Target: DUF7341 domain-containing protein from Microbacteriaceae

Target sequence: MTDLLDAVQNLTRPTRSKVLQTNTAGIQCLSDVEQLPLLVQLEAAIKSSMGGASTSGASLAFEGSMLNTAALFEAVKIGSQIKSWCRDQKLLPTKNMGTDLDAWYVATLRTEHATEWETWHVKTLSSWAARIRNMLAPPREREHPEACPVCLSGDWWSPRDGLRYLHPLVTYYRLDDEEMLVDNARSLCRACAATWSPRELAFELEAKGRNTEAIM

Starting minibinder: MSRRGSDDDDDLEDALREALDIFLDLIERHPDRFDEIIDEFERFARHLRRHGFASREYLEAFFDEFERGLVDLSNVTRRQLRRYRRMRRRILRE

Predicted structure:
């Protein structure tokens, strides 16, 4: 197996991953879950926000979006590159990115390629996989220590366990260097369900801090 | 040697046609949410332009193709079409 084949199959083949699931006794355990190919997951993600009725905090923060525009843009970028690679190998692209990429790999075996060519393609394919995984993974969370500027609460009740926790304000974000994904971050109050962009929340908290500091 | 610019544009055009079909399908199925769908389309189009994936002339052709699709849909009103046209003018003016 070559690094190039591994990089292609990372996008085109199902994988198994371990995820935490709560069993019927209420205990969290790791279970193996078969994951669809990343390219299939990317295509499915384009419309997932249209009917995403998940009760997770991240779903609430992103409510109302009919289309995952970031997923669509990545599918266009990756799709156009796969079509270009196929045409370079004199293959006719189809509507199926995974099939086209697999066919491209087989076609590349007909000739020898410089190490630099292989390295560049492995890096490119690996970056696609990383971007897809980042986009599809649950977003990262950053809690804020301040009380909510809307409901003034400093705590919240978790619906999962019925217990009270501090820090109702949370920002959901993904790691990415591109400006588009900065706009994908959202903030939520877990007590009252108010949402903001992170910039809006920062402005509100700064204003509250100035008022608090002036009183003190 | 193939004509590099023309071949790259064909591949991008094919991928973008698939994206157009998604937006048109959303509008056909959810006519009550037209404004939200156009907002999503605007975000997509701005990203294409910002990252240099399409020339201005190509982006105009892309908008023309989407507009033709909107006109062909039986559930798109004249008000909605005017909203789309205002959006495309904004993006092309930039």
């Amino acid at each position: 197996m070559t690094d190039l084949l591994d990089a292609v199959q990372n996008l085109t083949r199902p994988t198994r991953s371990k995820v935490l699931q709560t069993n019927t006794a209420g205990i969290q355990c790791l279970s193996d879950v078969e994951q669809l190919p990343l390219l299939v997951q990317l295509e499915a993600a384009i419309k997932s926000s249209m009917g995403g009725a998940s009760t997770s905090g991240a779903s609430l923060a992103f409510e109302g979006s009919m289309l995952n525009t970031a997923a669509l843009f990545e599918a266009v970028k990756i799709g156009s590159q796969i079509k270009s690679w196929c045409r370079d190998q004199k293959l006719l692209p189809t509507k199926n990115m995974g099939t086209d990429l697999d066919a491209w790999y087989v076609a590349t075996l007909r000739t020898e390629h410089a190490t630099e060519w292989e390295t560049w393609h492995v890096k490119t394919l690996s970056s696609w996989a990383a971007r897809i995984r980042n986009m599809l993974a649950p977003p990262r969370e950053r809690e804020h220590p301040e009380a909510c500027p809307v409901c003034l609460s400093g705590d919240w009740w978790s619906p999962r366990d019925g217990l009270r926790y501090l820090h109702p304000l949370v920002t959901y974000y993904r790691l990415d260097d591109e400006e588009m994904l900065v706009d994908n971050a959202r903030s939520l109050c877990r007590a009252c369900a108010a949402t903001w962009s992170p910039r809006e929340l920062a402005f509100e908290l700064e204003a509250k801090g100035r008022n608090t500091e002036a009183i003190m | 040697m193939s004509r590099r610019g023309s071949d790259d544009d064909d591949d991008l055009e094919d991928a973008l046609r698939e994206a157009l079909d998604i937006f048109l399908d959303l509008i056909e199925r959810h006519p009550d949410r037209f404004d939200e769908i156009i907002d999503e389309f605007e975000r997509f189009a701005r990203h294409l332009r910002r990252h240099g994936f399409a020339s201005r002339e190509y982006l105009e052709a892309f908008f023309d193709e989407f507009e033709r699709g909107l006109v062909d849909l039986s559930n798109v009103t004249r008000r909605q079409l005017r909203r789309y046209r205002r959006m495309r003018r904004r993006i092309l003016r930039e």

All structures and binding outcomes here are computed, not measured.

## Design 1

Q: In the binder's first helix, D10 has no steady target contact, while D11 touches target K83, hydrogen-bonds to S84 and pairs with R87. What does D10R/D11P do?

A: The modelled interaction gets stronger, making this the running best. P11 rests against target S80, K83 and S84, while R10 makes no steady contact. Proline often suits the start of a helix, which may offset the lost salt bridge.

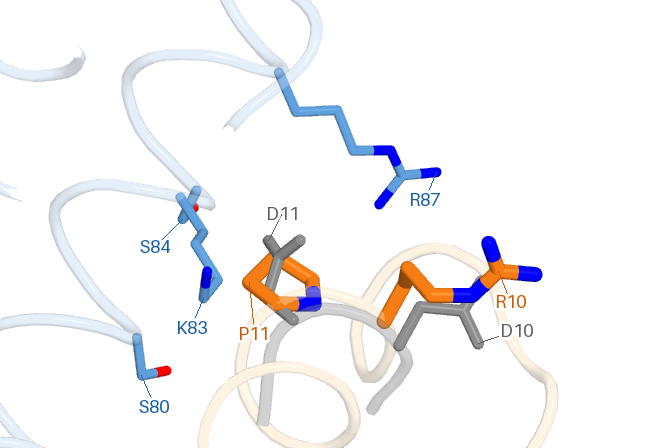
D10R/D11P near target S80, K83, S84 and R87, with old side chains gray, new ones orange and target residues blue. In every panel, a dashed line is a polar contact in that particular model; only those that persist from model to model count as bonds in the text.

## Design 2

Q: Binder P11 touches target S80, K83 and S84, and A15 meets V76 and S80. How does P11Y/A15E fare?

A: It underperforms the running best in silico. Y11 reaches target R87 and E15 pairs with K83, but binder D7 loses a backbone hydrogen bond to R87. The larger side chains may crowd this close approach.

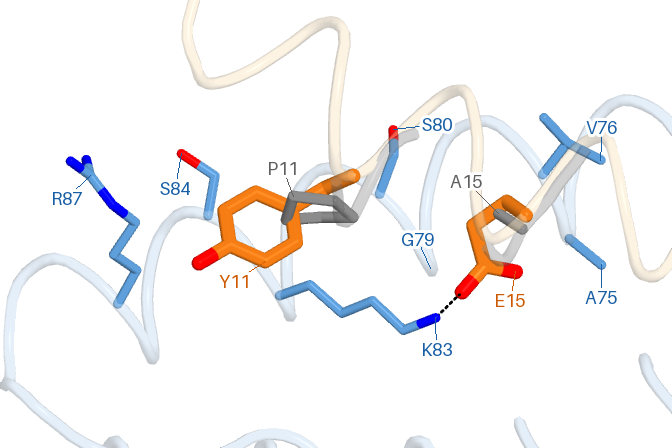
P11Y/A15E near target V76, S80, K83 and R87, with the old binder overlaid on the new pose.

## Design 3

Q: Binder P11 lies against target S84, and second-helix E40 touches L67 and hydrogen-bonds to T69. What follows from P11D/E40R?

A: Predicted affinity falls sharply. D11 regains its salt bridge, and R40 hydrogen-bonds to target S65 and the L67 backbone. Arginine may be too long for this loop, though losing proline could also matter.

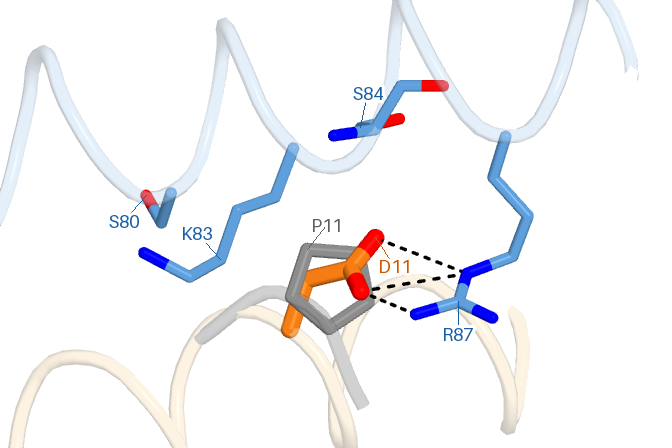
P11D beside target S80, K83, S84 and R87.

## Design 4

Q: Binder P11 sits beside target K83, and second-helix R43 touches T69. What about P11K/R43A?

A: The modelled interface deteriorates severely, with no reliable pose to inspect. Lysine might be repelled by target K83 and R87, while alanine shortens the reach toward T69.

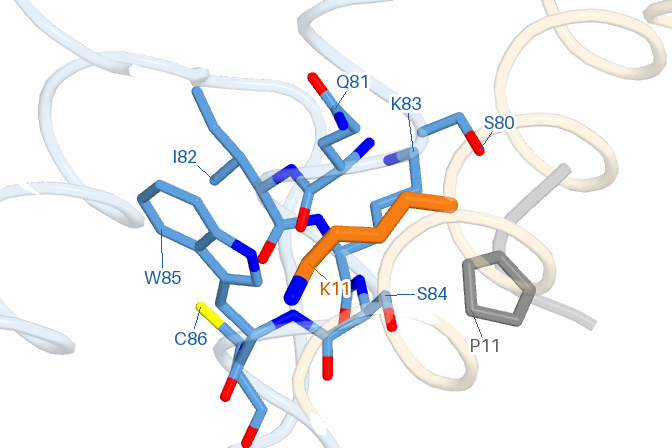
P11K near target S80, K83 and S84, with the variant overlaid on the earlier pose.

## Design 5

Q: Binder P11 and D14 both touch target K83. How does P11D/D14E compare?

A: It is predicted to diminish binding. Both acids pair with target R87, but binder D7 loses its backbone bond there. Salt bridges apparently do not make up for proline. The smaller loss than in design 3 hints that E40R contributes to that one.

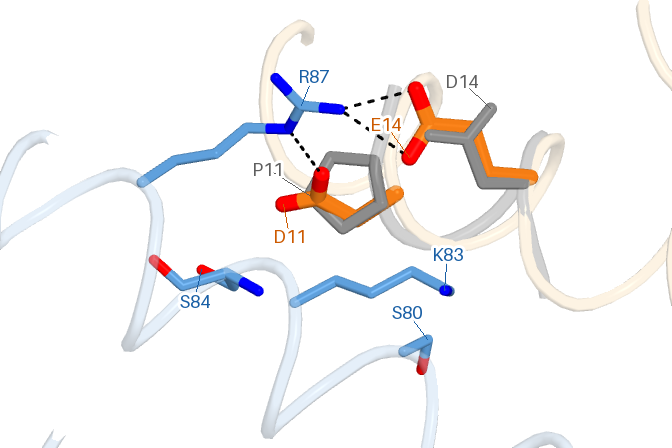
P11D/D14E beside target K83, S84 and R87.

## Design 6

Q: In the binder's first helix, L12 grazes target V76 and S80, and D25 grazes K47. What does L12F/D25H bring?

A: The modelled interaction gets weaker. F12 lies against both V76 and S80, with a backbone hydrogen bond to the latter, while H25 stays peripheral. Removing an acid near target K47 may outweigh the added packing.

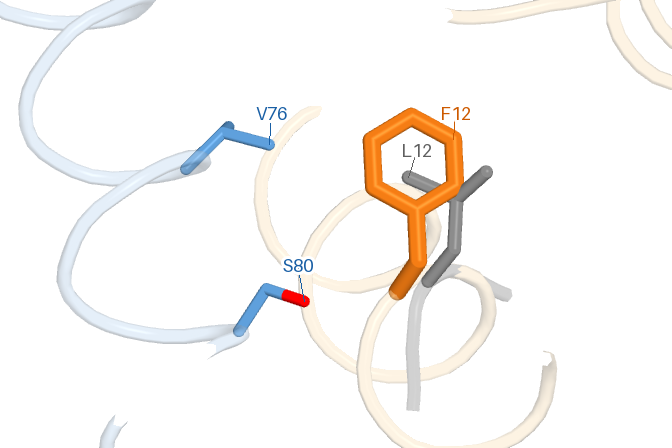
L12F beside target V76 and S80, with the old binder overlaid on the new pose.

## Design 7

Q: Binder loop residue R33 touches target M66 and hydrogen-bonds to the G64 backbone, while second-helix H51 meets F73. What happens with R33S/H51R?

A: Predicted affinity falls. S33 has no steady contact, and R51 leaves target F73 to pair with E178. Binder I37 also loses M66, so reduced coverage of these hydrophobic residues is a plausible cause.

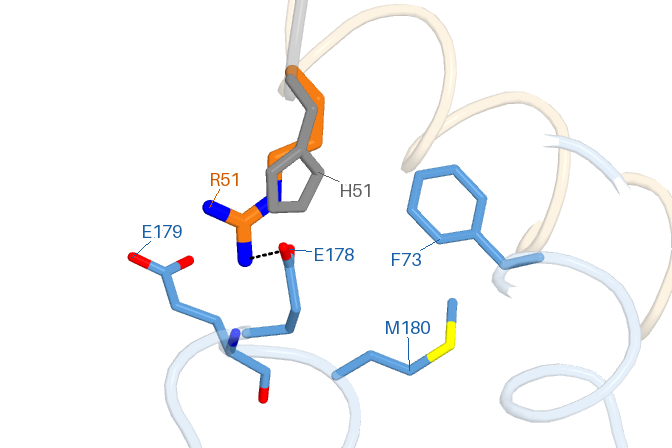
H51R with target F73, E178, E179 and M180.

## Design 8

Q: Along the binder's first helix, E18 pairs with target K83, A19 touches L72, and I22 brushes I46, K47, L67 and L72. How does E18Y/A19P/I22L perform?

A: It underperforms in silico. All three new residues touch target L72, but the salt bridge disappears and binder A15 loses V76. A mid-helix proline may also distort the backbone.

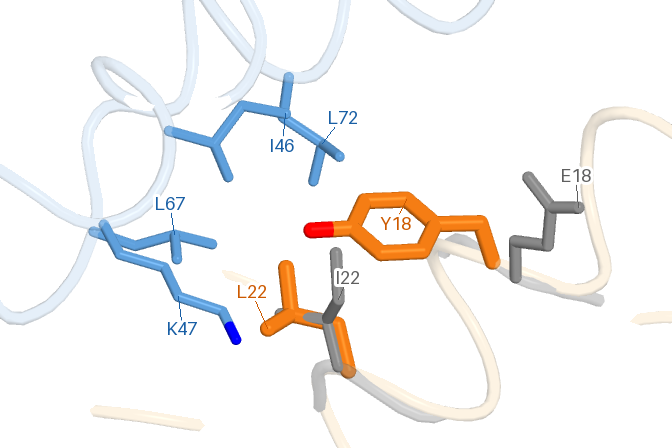
E18Y/I22L near target I46, K47, L67 and L72, with the old binder overlaid on the new pose.

## Design 9

Q: Binder L12 skims target V76 and S80, and loop residue H30 touches M66. What comes of L12H/H30Q?

A: The modelled interface deteriorates markedly. H12 brushes only S80, and Q30 still meets M66. These modest contact changes do not explain so large a loss.

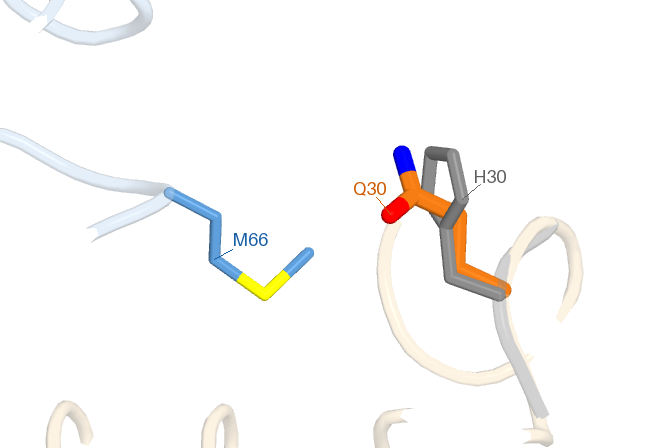
H30Q beside target M66, with the old binder overlaid on the new pose.

## Design 10

Q: The binder's first-helix R17 has no steady target contact, and second-helix H47 touches target F73. What is the effect of R17D/H47Q?

A: It is predicted to boost binding and becomes the running best. Q47 keeps F73, which binder F53 now also touches. D17 makes no steady contact, but its charge may suit the lysine-rich target face.

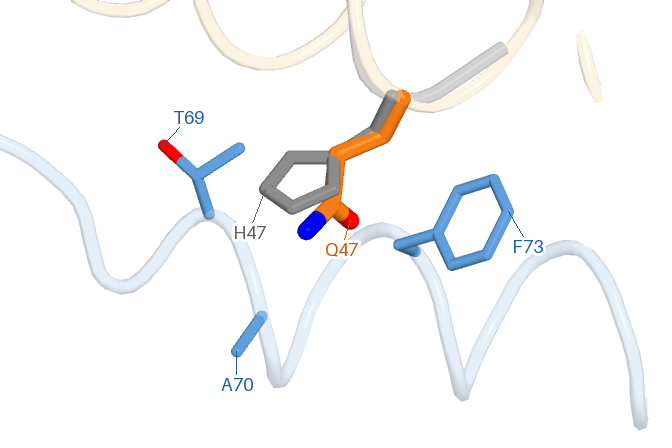
H47Q near target T69, A70 and F73, with the old binder overlaid on the new pose.

## Design 11

Q: Binder R4 and I27 lack steady target contacts, while E40 touches target L67 and hydrogen-bonds to S65 and T69. Where does R4N/I27V/E40D lead?

A: Predicted affinity rises, and these edits join the running best. D40 hydrogen-bonds to target S65 and the backbone of M66 and L67, while N4 and V27 remain without steady contacts. The shorter acid may fit this loop more closely, though its contribution is not isolated.

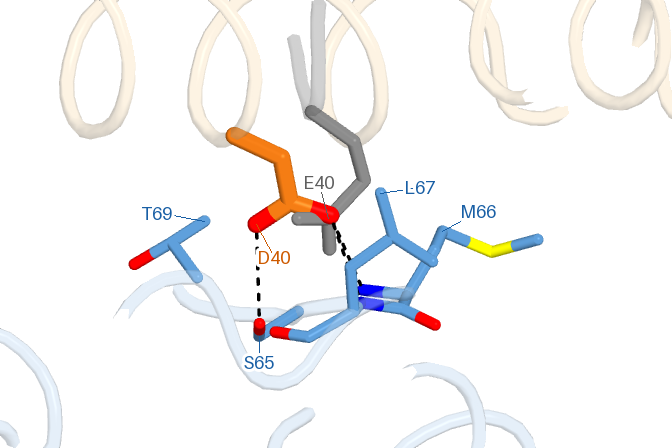
E40D beside target S65, M66, L67 and T69.

## Design 12

Q: Binder R33 touches target M66, and H51 touches F73. Does R33K/H51E shift the prediction?

A: The modelled interaction stays about as strong, so the running best stands. Unlike design 7, this pair preserves both contacts, which may explain the tolerance.

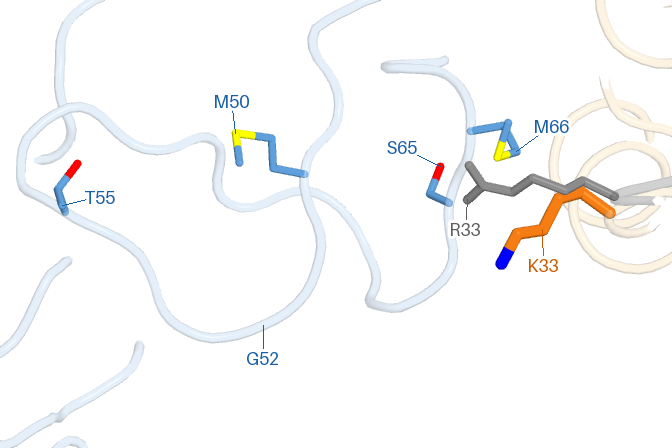
R33K near target M50, S65 and M66.

## Design 13

Q: Binder E13 has no steady target contact, second-helix E36 touches target G64, and loop residue F53 covers F73, V76 and K77. How does E13L/E36R/F53V do?

A: It roughly ties the running best in silico and is not kept. L13 makes no steady contact, R36 retains G64, and V53 loses only V76. A smaller hydrophobic residue seems sufficient there.

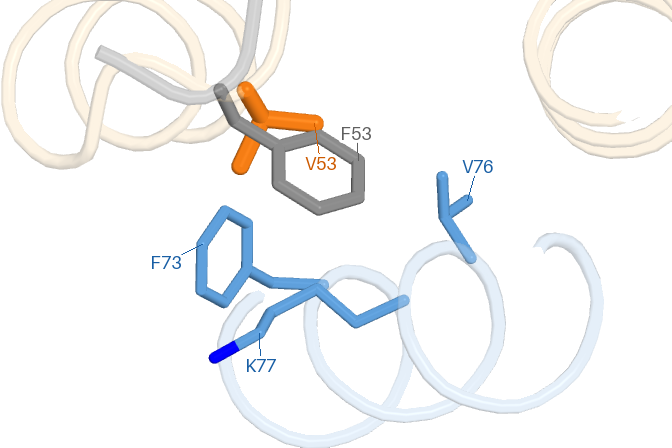
F53V beside target F73, V76 and K77.

## Design 14

Q: With binder E36 on target G64 and F53 on F73, V76 and K77, what does E36R/F53V do without E13L?

A: Predicted affinity holds about level. R36 still meets G64, and V53 keeps only F73. The comparison with design 13 suggests that E13L matters little.

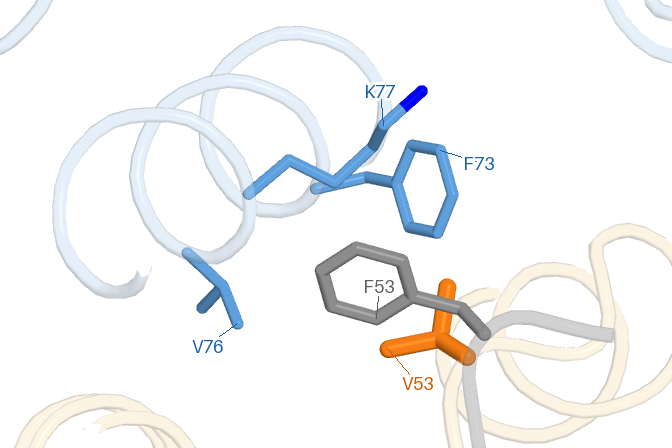
F53V near target F73, V76 and K77.

## Design 15

Q: D7, in the binder's opening loop, has no steady target contact now, and H51 touches target F73. What results from D7A/H51E?

A: The modelled interface is about as good as before. A7 only brushes target R87, and E51 again retains F73, so a ring seems unnecessary at binder position 51.

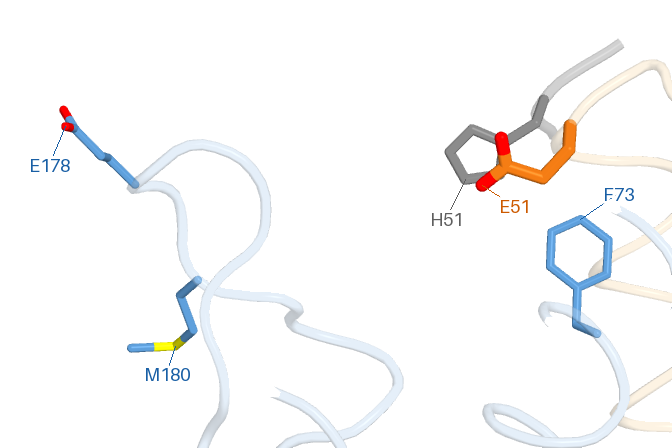
H51E near target F73, E178 and M180.

## Design 16

Q: Binder F53 contacts target F73, V76 and K77, while fourth-helix R78 has no steady contact. How does F53V/R78E turn out?

A: It is predicted to leave binding essentially unchanged. V53 holds F73, and E78 makes no steady contact, probably explaining why the charge reversal is tolerated.

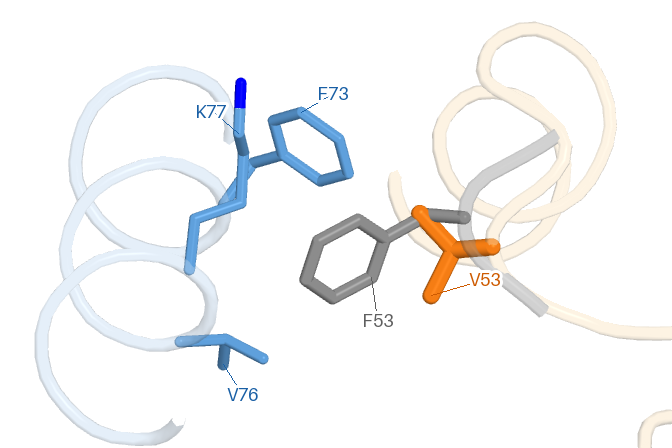
F53V with target F73, V76 and K77.

## Design 17

Q: Binder R33 meets target M66, and second-helix F44 nestles among L72, F73 and V76. What does R33Y/F44W change?

A: The modelled interaction gets much weaker. Both new residues keep the same partners, but binder L12 loses its hydrogen bond to target S80, and L26 loses M66. Tryptophan may overfill the patch, though Y33 could also be responsible.

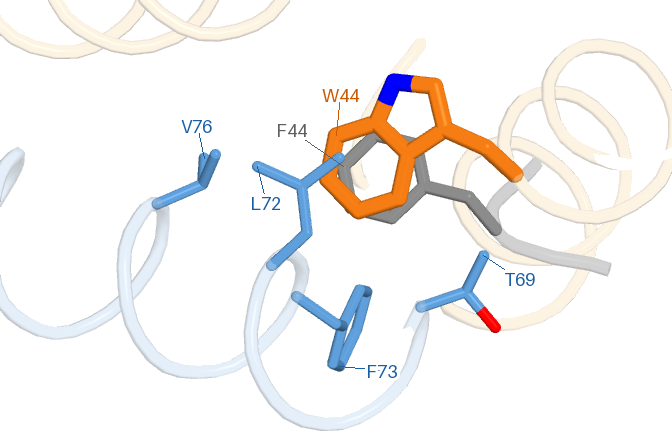
F44W beside target T69, L72, F73 and V76.

## Design 18

Q: Binder F53 spans target F73, V76 and K77, and loop residue S74 has no steady contact. What happens with F53V/S74P?

A: Predicted affinity hardly moves, leaving the running best in place. V53 retains F73 and P74 makes no steady contact, again suggesting that valine suffices.

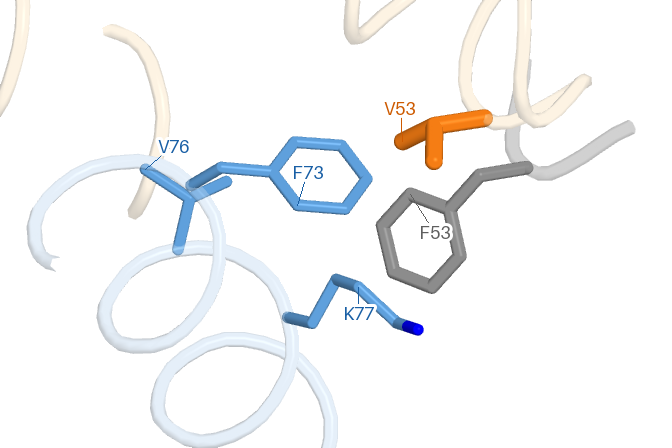
F53V alongside target F73, V76 and K77.

## What the predictions favor

Design 11 is the overall best, carrying R4N/D10R/D11P/R17D/I27V/E40D/H47Q and far outperforming the start in silico.

Final sequence: MSRNGSDDDRPLEDALDEALDIFLDLVERHPDRFDEIIDDFERFARQLRRHGFASREYLEAFFDEFERGLVDLSNVTRRQLRRYRRMRRRILRE

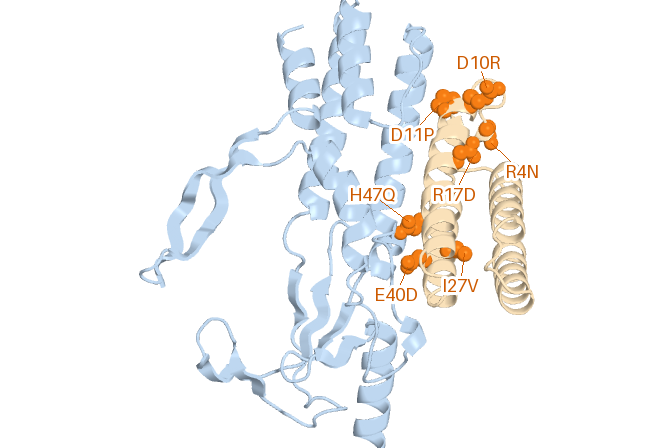
The final complex, with the target pale blue, the binder pale orange and side chains that differ from the start as orange spheres.

The predictions favor a hydrophobic center, with binder L16, A19, I22, F23, L26, F44 and L48 covering target M50, M66, L67, L72, F73 and V76. At one edge, compact binder P11 and A15 approach the target helix bearing S80 and S84, while E18 and D21 pair with target K83 and K95. At the other, a short acid at binder position 40 hydrogen-bonds to the target's S65–L67 loop, with H30 and a long basic residue at 33 against M66. Binder positions 47, 51 and 53 allow some variety while keeping contact with target F73.

Because the edits come in groups, the cautions are inferences. The predictions favor keeping binder P11 and L12, and avoiding bulk at 15 or 44, arginine at 40, a mid-helix proline at 19, and salt bridges gained at the expense of hydrophobic contact.